# Side-chain requirements of a minibinder for a *Leifsonia* GRAM domain-containing protein

An exposed β-strand offers a binder backbone hydrogen bonds, but these must compete with water, and the side chains brought together by strand pairing must also suit one another. The site examined here, on a GRAM domain-containing protein from *Leifsonia*, posed this problem on a surface of strands and loops where hydrophobic, polar and charged residues lay side by side.

Target sequence: MDEVWASESTLIAFDGRILEVFGLTDAQRMHIAFRPTITVGSKLVTIKPTSGARLSFFYDSARADDISAFAARVHAAHP

Starting minibinder sequence: SEPEALLEFQFIEYEEGGFTIYDIVLQIGRVTIRARIPVPAEDKDMIARVEKDLEGYYAQLADLFEQVAAAGEATPAMVEEAKQIAEKMARLAN

In silico complex, binder last:
Amino acid sequence: MDEVWASESTLIAFDGRILEVFGLTDAQRMHIAFRPTITVGSKLVTIKPTSGARLSFFYDSARADDISAFAARVHAAHP
Amino acid sequence: SEPEALLEFQFIEYEEGGFTIYDIVLQIGRVTIRARIPVPAEDKDMIARVEKDLEGYYAQLADLFEQVAAAGEATPAMVEEAKQIAEKMARLAN
């Protein structure tokens, strides 16, 4: 299990198959087969699959580098 | 644990029934606020305007969340401000 905290309350987790975001009111899960692209914007992290809903949420700017490194690891696991 | 329940913001963008839908959820203190903004999917000019206006409201919410974090609480005035921003976002489809 690979993980990164986007804030004190939002956790992004990846187990090699499922990308999951915890701590949001509407829980979100995405399978790696949909090649989710994680983008760290100025105010929002955005996770966009090739098909399906796009998710965005606020993050702690001090964590941006850790989130970007996590994103790169997930992208490397894209089929 | 405690402070992590104080603030949340997310949105989900998807298409349904010929509309691009922006589903927005924010939590401030113990209050959860939702806004749903349906925009006709084929109206590219309206989508562009709504997304631009939403970026401005996201910046206002981010500033408000910084104030809440600095204060260590969400005062009634801060909650009311969040509600006003959410109402403005909901009206973007009108």
């Amino acid at each position: 299990m690979d993980e990164v905290w986007a804030s004190e309350s939002t956790l992004i987790a990846f187990d090699g198959r499922i990308l999951e975001v915890f701590g949001l009111t509407d829980a979100q899960r995405m399978h790696i087969a949909f090649r989710p692209t994680i983008t760290v914007g100025s105010k929002l992290v955005t996770i966009k699959p090739t098909s399906g809903a796009r998710l965005s949420f606020f993050y702690d700017s001090a964590r941006a580098d850790d989130i970007s490194a996590f994103a790169a690891r997930v992208h490397a696991a894209h089929p | 644990s405690e402070p992590e329940a104080l603030l949340e913001f997310q949105f989900i963008e998807y298409e349904e029934g010929g509309f691009t839908i922006y589903d927005i959820v924010l939590q401030i203190g113990r209050v959860t606020i939702r806004a749903r903004i349906p925009v006709p999917a084929e109206d590219k000019d309206m989508i562009a305007r709504v997304e631009k206006d939403l970026e401005g409201y996201y910046a206002q919410l981010a500033d408000l969340f910084e104030q809440v974090a600095a204060a260590g609480e969400a005062t009634p005035a801060m909650v009311e401000e969040a509600k006003q921003i959410a109402e403005k976002m909901a009206r973007l489809a009108n």

In the 94-residue starting design, the first strand paired with the target backbone at Arg54, Ser56 and Phe58, while the first helix lay against target Lys43, Leu44 and Phe58. Each variant was compared with the parent, meaning the best design up to that point. All structures were predicted by computation, and all outcomes were calculated from the modelled interfaces rather than measured.

## 1. Phe9→Leu

Substituting Phe9→Leu in the binder's first strand left predicted binding essentially unchanged. Phenylalanine had touched target Leu44 and Phe58; the smaller leucine lost Leu44 but kept both its contact and its backbone hydrogen bond with Phe58. Nearby, binder Glu8 exchanged target Thr25 for Ser7 and Ser9 as hydrogen-bond partners. The aromatic ring appeared dispensable, but the parent was retained.

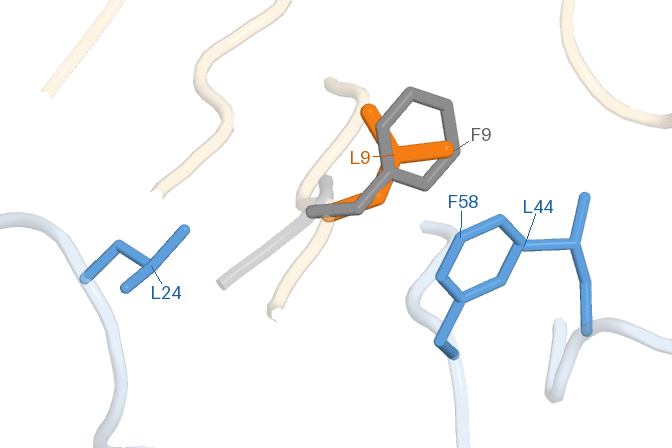
Binder Phe9→Leu, with the old side chain in gray, the new one in orange, and target Leu24, Leu44 and Phe58 in blue. In every panel, a dashed line is a polar contact in that particular model; the text goes by what most predictions agree on, which may be fewer bonds.

## 2. Gln10→Thr

With Gln10→Thr in the same strand, predicted binding was weaker, and the variant was set aside. Glutamine had rested against target Leu24 and hydrogen-bonded to the backbone of Thr25 and Asp26. The shorter, branched threonine may have been unable to reach that loop, although the variant could not be placed on the target reliably enough to tell.

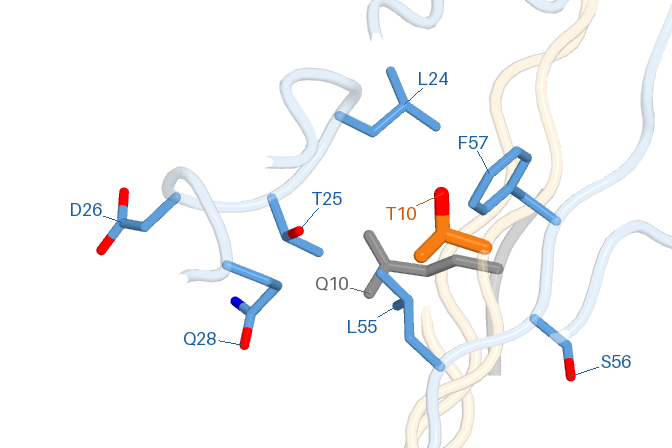
Binder Gln10→Thr, shown with target residues including Leu24, Thr25 and Asp26.

## 3. Phe9→Val

The binder substitution Phe9→Val was predicted to be harmless, though without benefit. Valine still met target Phe58, but lacked the backbone hydrogen bond to it and the contact with Leu44. Binder Gln10 gained a contact with target Leu55 and lost its bond to the Thr25 backbone. Position 9 thus seemed to tolerate hydrophobic residues of several sizes in the starting design, which remained the parent.

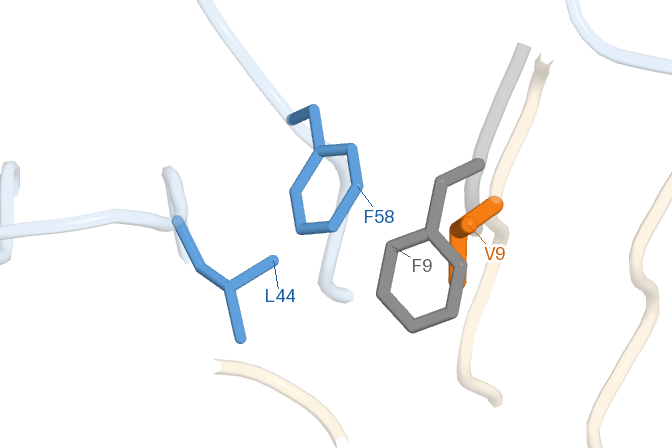
Binder Phe9→Val beside target Leu44 and Phe58.

## 4. Phe65→Arg

Predicted binding became much stronger with Phe65→Arg, in the binder's first helix. Phenylalanine had contacted only target Phe58, whereas arginine kept that contact and added a salt bridge to Asp60. Arginine probably suited this spot because its long side chain can lie along an aromatic ring while presenting a positive charge to a neighbouring carboxylate.

Elsewhere, binder Leu7 reached target Phe58, binder Gln10 bonded to the target Leu24 backbone, and binder Glu8 left target Thr25 for Ser7. This variant became the parent.

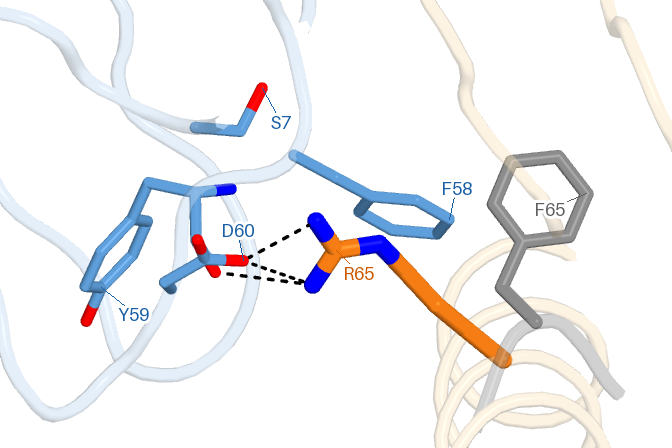
Binder Phe65→Arg with target Ser7, Phe58, Tyr59 and Asp60.

## 5. Glu8→Leu

Glu8→Leu, in the binder's first strand, was predicted to be harmful and was not kept. Glutamate had hydrogen-bonded to target Ser7 and touched Ser9 and Leu24, although it lay near the similarly charged Asp60. Leucine instead met target Gly23 and Leu24, and binder Gln10 lost its bond to the Leu24 backbone. The lost polar interactions may have outweighed any relief of charge repulsion.

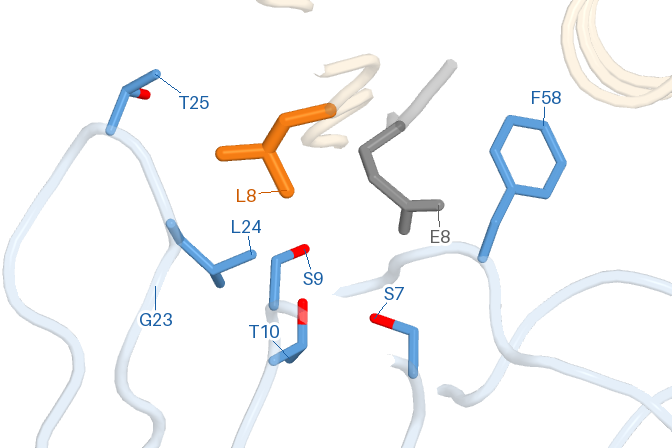
Binder Glu8→Leu among target residues including Ser7, Ser9, Gly23 and Leu24.

## 6. Arg65→Asn

The helix substitution Arg65→Asn made predicted binding much weaker. Arginine had engaged target Phe58 and Asp60, but asparagine held no consistent contact, and binder Glu8 also lost its hydrogen bond to target Ser7. Polarity alone seemed insufficient, since a short, neutral amide has neither the reach nor the charge of arginine. The parent kept Arg65.

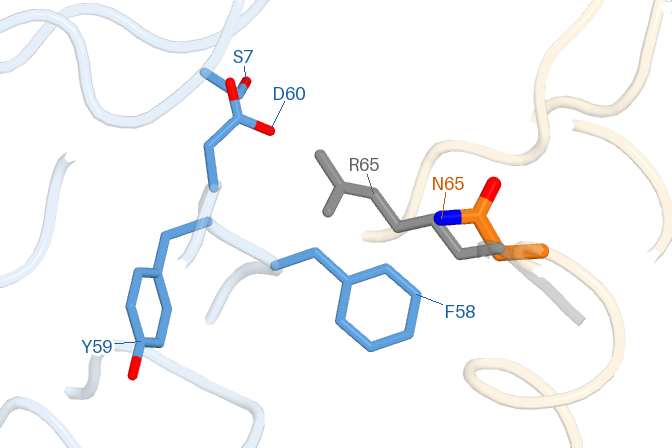
Binder Arg65→Asn with target Ser7, Phe58, Tyr59 and Asp60.

## 7. Glu13→Thr

Glu13→Thr, further along the binder's first strand, was predicted to be very harmful and was discarded. Glutamate had lain against target Arg54, forming both a backbone hydrogen bond and a salt bridge with it. Threonine paired with target Ser56 instead, and the binder adopted a different pose. The charge pair may have helped hold the strands in register, because backbone hydrogen bonds alone distinguish poorly between alternative alignments.

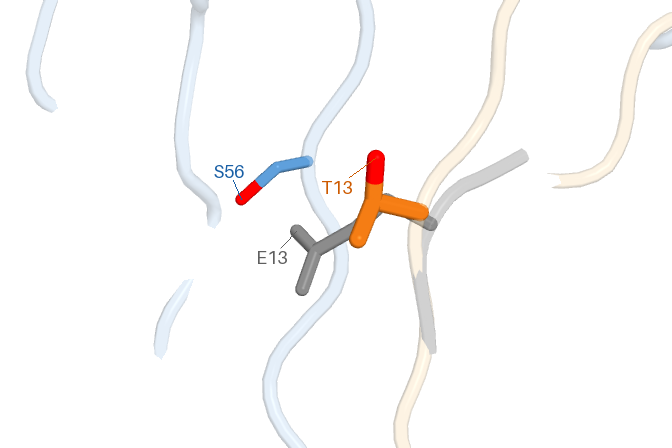
Binder Glu13→Thr near target Ser56, with the old binder laid onto the new pose.

## 8. Phe9→Leu

In the parent carrying Arg65, Phe9→Leu gave much stronger predicted binding and was carried forward. Leucine again preserved the backbone bond and side-chain contact with target Phe58 while giving up Leu44, but this time binder Phe11 picked up a contact with Leu44. Since the same substitution had been neutral alongside Phe65, its value appeared to depend on position 65. Leucine may have fitted better around target Phe58 once arginine shared that ring, although the contacts did not explain the size of the gain.

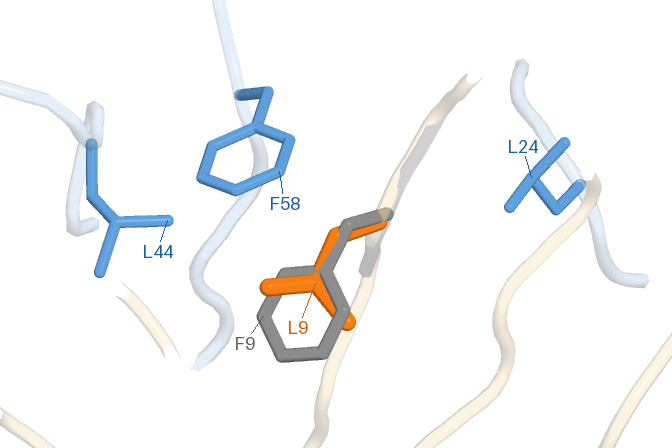
Binder Phe9→Leu with target Leu24, Leu44 and Phe58.

## 9. Leu6→Arg

Leu6→Arg, in the loop preceding the binder's first strand, was predicted to be helpful. Leucine had only grazed target Ser9. Arginine hydrogen-bonded to that serine and lay against target Glu8 in a salt bridge, while binder Ser1 gained a hydrogen bond to the same glutamate. A long cationic side chain probably complemented this polar, acidic loop better than a hydrocarbon could. The variant became the new parent.

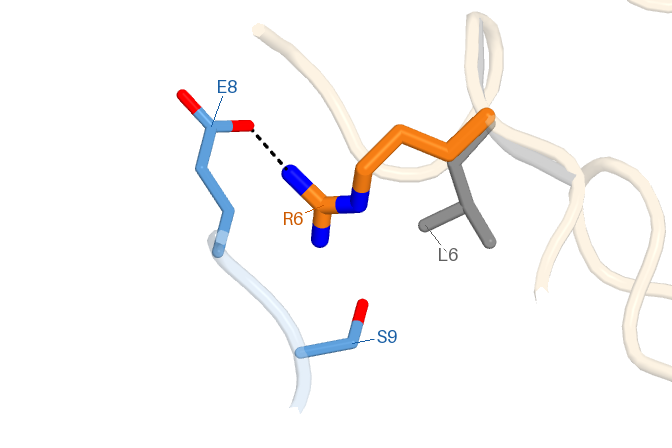
Binder Leu6→Arg beside target Glu8 and Ser9.

## 10. Glu8→His

Predicted binding was weaker after the binder substitution Glu8→His, so the parent stood. Histidine kept glutamate's contacts with target Ser9 and Leu24, added a hydrogen bond to Ser9 and removed the negative charge near Asp60. These changes did not account for the decline. As with leucine, removing an apparent repulsion at this position failed to improve the design.

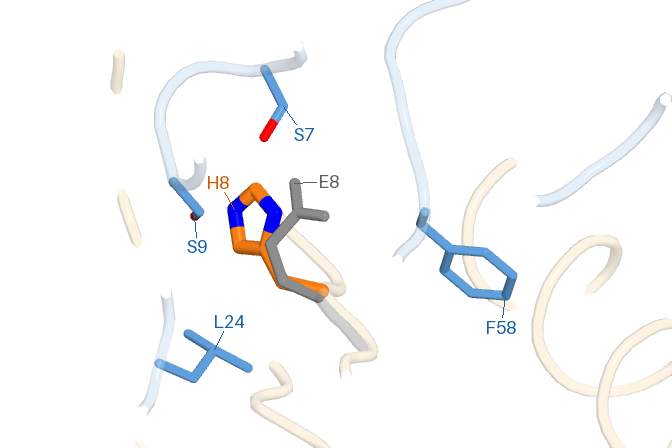
Binder Glu8→His with target Ser7, Ser9, Leu24 and Phe58.

## 11. Ile12→Val

Trimming a first-strand side chain by Ile12→Val made no appreciable difference to predicted binding. Isoleucine had leaned on target Gln28, whereas valine only brushed Gln28, Ala53, Arg54 and Leu55. The closer contact afforded by the extra carbon therefore seemed to contribute little. Ile12 stayed in the parent.

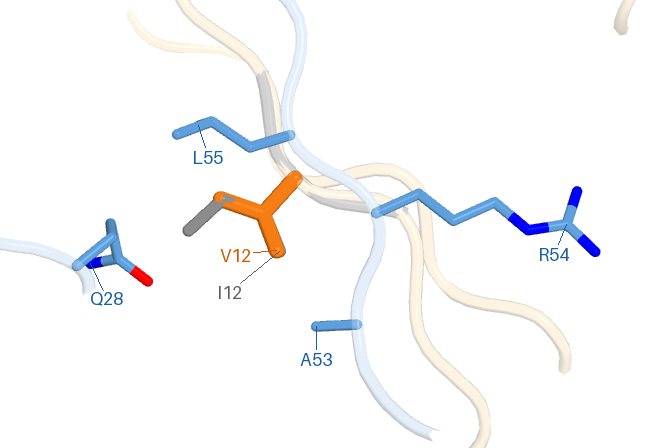
Binder Ile12→Val with target Gln28, Ala53, Arg54 and Leu55.

## 12. Arg65→Phe

The reversion Arg65→Phe left predicted binding much weaker and was rejected. In this parent, arginine had touched target Phe58, hydrogen-bonded to the Tyr59 backbone and formed a salt bridge with Asp60; phenylalanine preserved only the Phe58 contact. Binder Arg6 also lost its salt bridge to target Glu8, and binder Leu7 parted from Phe58. Renewed hydrogen bonds between binder Glu8 and target Thr25 apparently could not compensate.

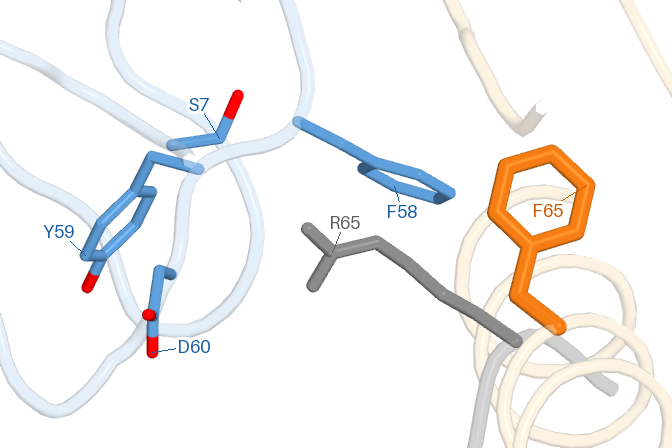
Binder Arg65→Phe with target Ser7, Phe58, Tyr59 and Asp60.

## 13. Arg65→Leu

Arg65→Leu was also predicted to be very harmful, and arginine was retained. Leucine made only marginal contact with target Phe58 and could replace neither polar interaction with Tyr59 and Asp60. Binder Phe11 lost touch with target Leu44 as well. Together, the asparagine, phenylalanine and leucine variants suggested that this helix position needed length and positive charge in combination.

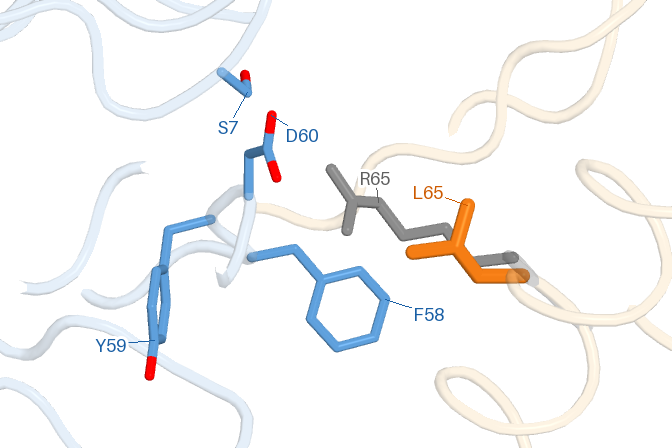
Binder Arg65→Leu with target Ser7, Phe58, Tyr59 and Asp60.

## 14. Leu9→Phe

Restoring the binder's original ring by Leu9→Phe weakened predicted binding. Phenylalanine kept leucine's interactions with target Phe58 and regained Leu44, but binder Phe11 lost Leu44 and binder Gln10 lost target Leu55. A new salt bridge from binder Glu51 to target Arg54 did not rescue the variant. The larger ring may have disturbed its strand neighbours when Arg65 was present, and Leu9 was kept.

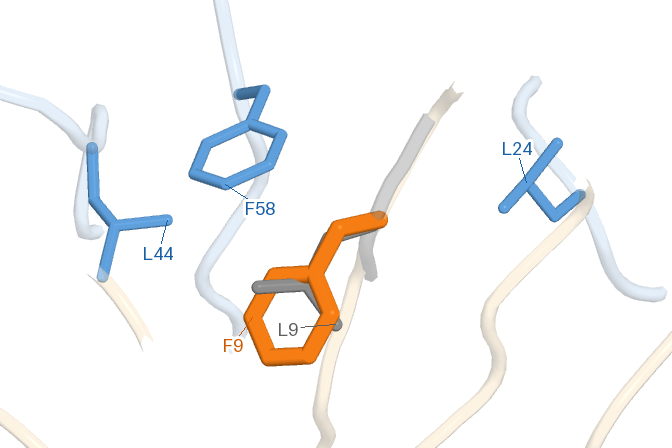
Binder Leu9→Phe with target Leu24, Leu44 and Phe58.

## 15. Tyr58→Leu

Tyr58→Leu, in the binder's first helix, was predicted to be harmless but offered no advantage, leaving the parent unchanged. Tyrosine had rested on target Leu44, while leucine merely skimmed Leu44 and Phe58. Binder Phe11 also lost Leu44, and binder Gln10 gained a contact with target Thr25. Close packing around Leu44 thus seemed unnecessary, which cast doubt on the Phe11 contact as the reason for preferring Leu9.

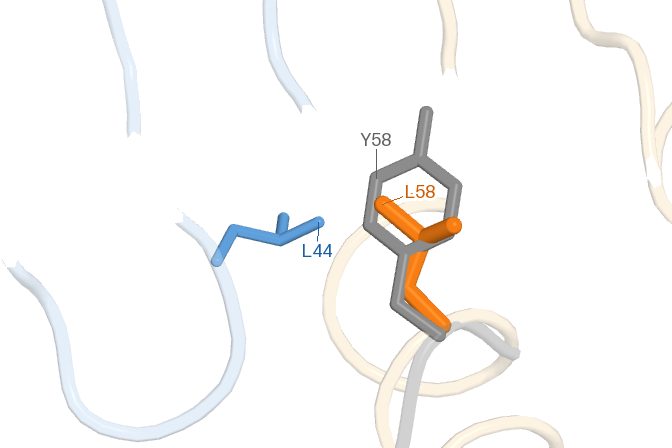
Binder Tyr58→Leu beside target Leu44.

## 16. Phe11→Val

With Phe11→Val in the binder's first strand, predicted binding was stronger, and the variant became the parent. Valine maintained the backbone hydrogen bond to target Ser56 but gave up phenylalanine's side-chain contacts with Leu44 and Ser56. Binder Val25 also parted from target Thr25. These losses did not explain the improvement; one possibility was that β-branched valine, which favors extended conformations, steadied the pairing strand.

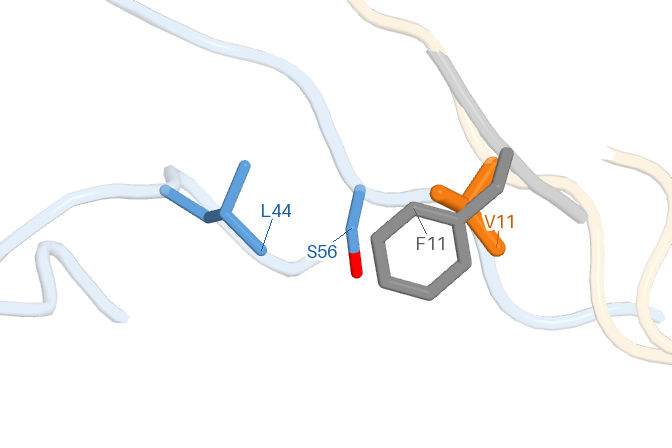
Binder Phe11→Val with target Leu44 and Ser56.

## 17. Ser1→His

At the binder's amino terminus, Ser1→His left predicted binding about the same and was not adopted. Serine had hydrogen-bonded to target Glu8 through both backbone and side chain, whereas histidine found no lasting partner. Bonds made by a chain end, which is often mobile and exposed to water, probably added little.

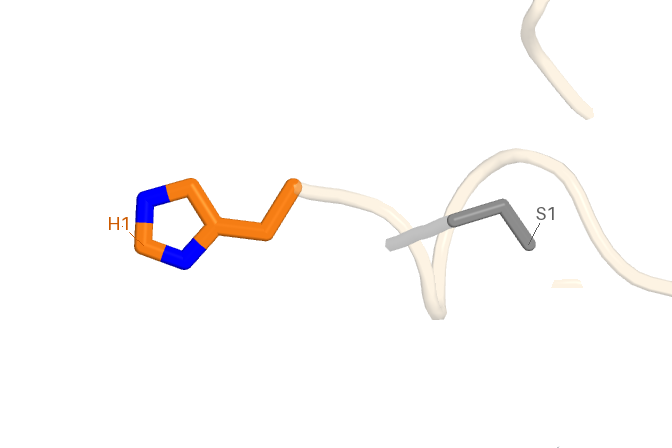
Binder Ser1→His, with the old binder laid onto the new pose and no target residue near enough to draw.

## The best design and the preferences of the site

The best design was variant 16, which combined Leu6→Arg, Phe9→Leu, Phe11→Val and Phe65→Arg. Its predicted binding was much stronger than that of the starting design, and its interface was modelled with confidence.

Final sequence: SEPEARLELQVIEYEEGGFTIYDIVLQIGRVTIRARIPVPAEDKDMIARVEKDLEGYYAQLADLREQVAAAGEATPAMVEEAKQIAEKMARLAN

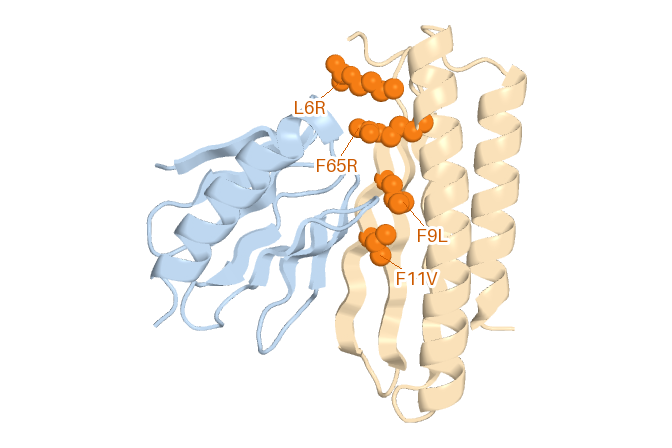
The whole final complex, with the target in pale blue, the binder in pale orange and the side chains that differ from the start as orange spheres.

The predictions favored a binder strand paired through positions 9, 11 and 13 with the backbone of target Phe58, Ser56 and Arg54. Modest aliphatic side chains served better than phenylalanine in this stretch: valine at position 11 and, once Arg65 was present, leucine at position 9. Binder Leu7, Leu9, Leu61, Ala62 and Arg65 gathered around target Phe58 to form the hydrophobic centre of the interface.

Around that centre, the predictions favored long side chains that could reach polar partners. Binder Arg65, facing target Asp60, and binder Glu13, facing target Arg54, were the most costly to replace, and binder Arg6 added a useful pairing with target Glu8. Glutamine was preferred to threonine at binder position 10, and glutamate to leucine or histidine at position 8, despite the like charge nearby. Binder positions 1, 12 and 58 each tolerated the substitution tested. The predictions argued chiefly against short or uncharged replacements at positions 13 and 65, and against keeping aromatic bulk in the pairing strand merely because it touched more of the target.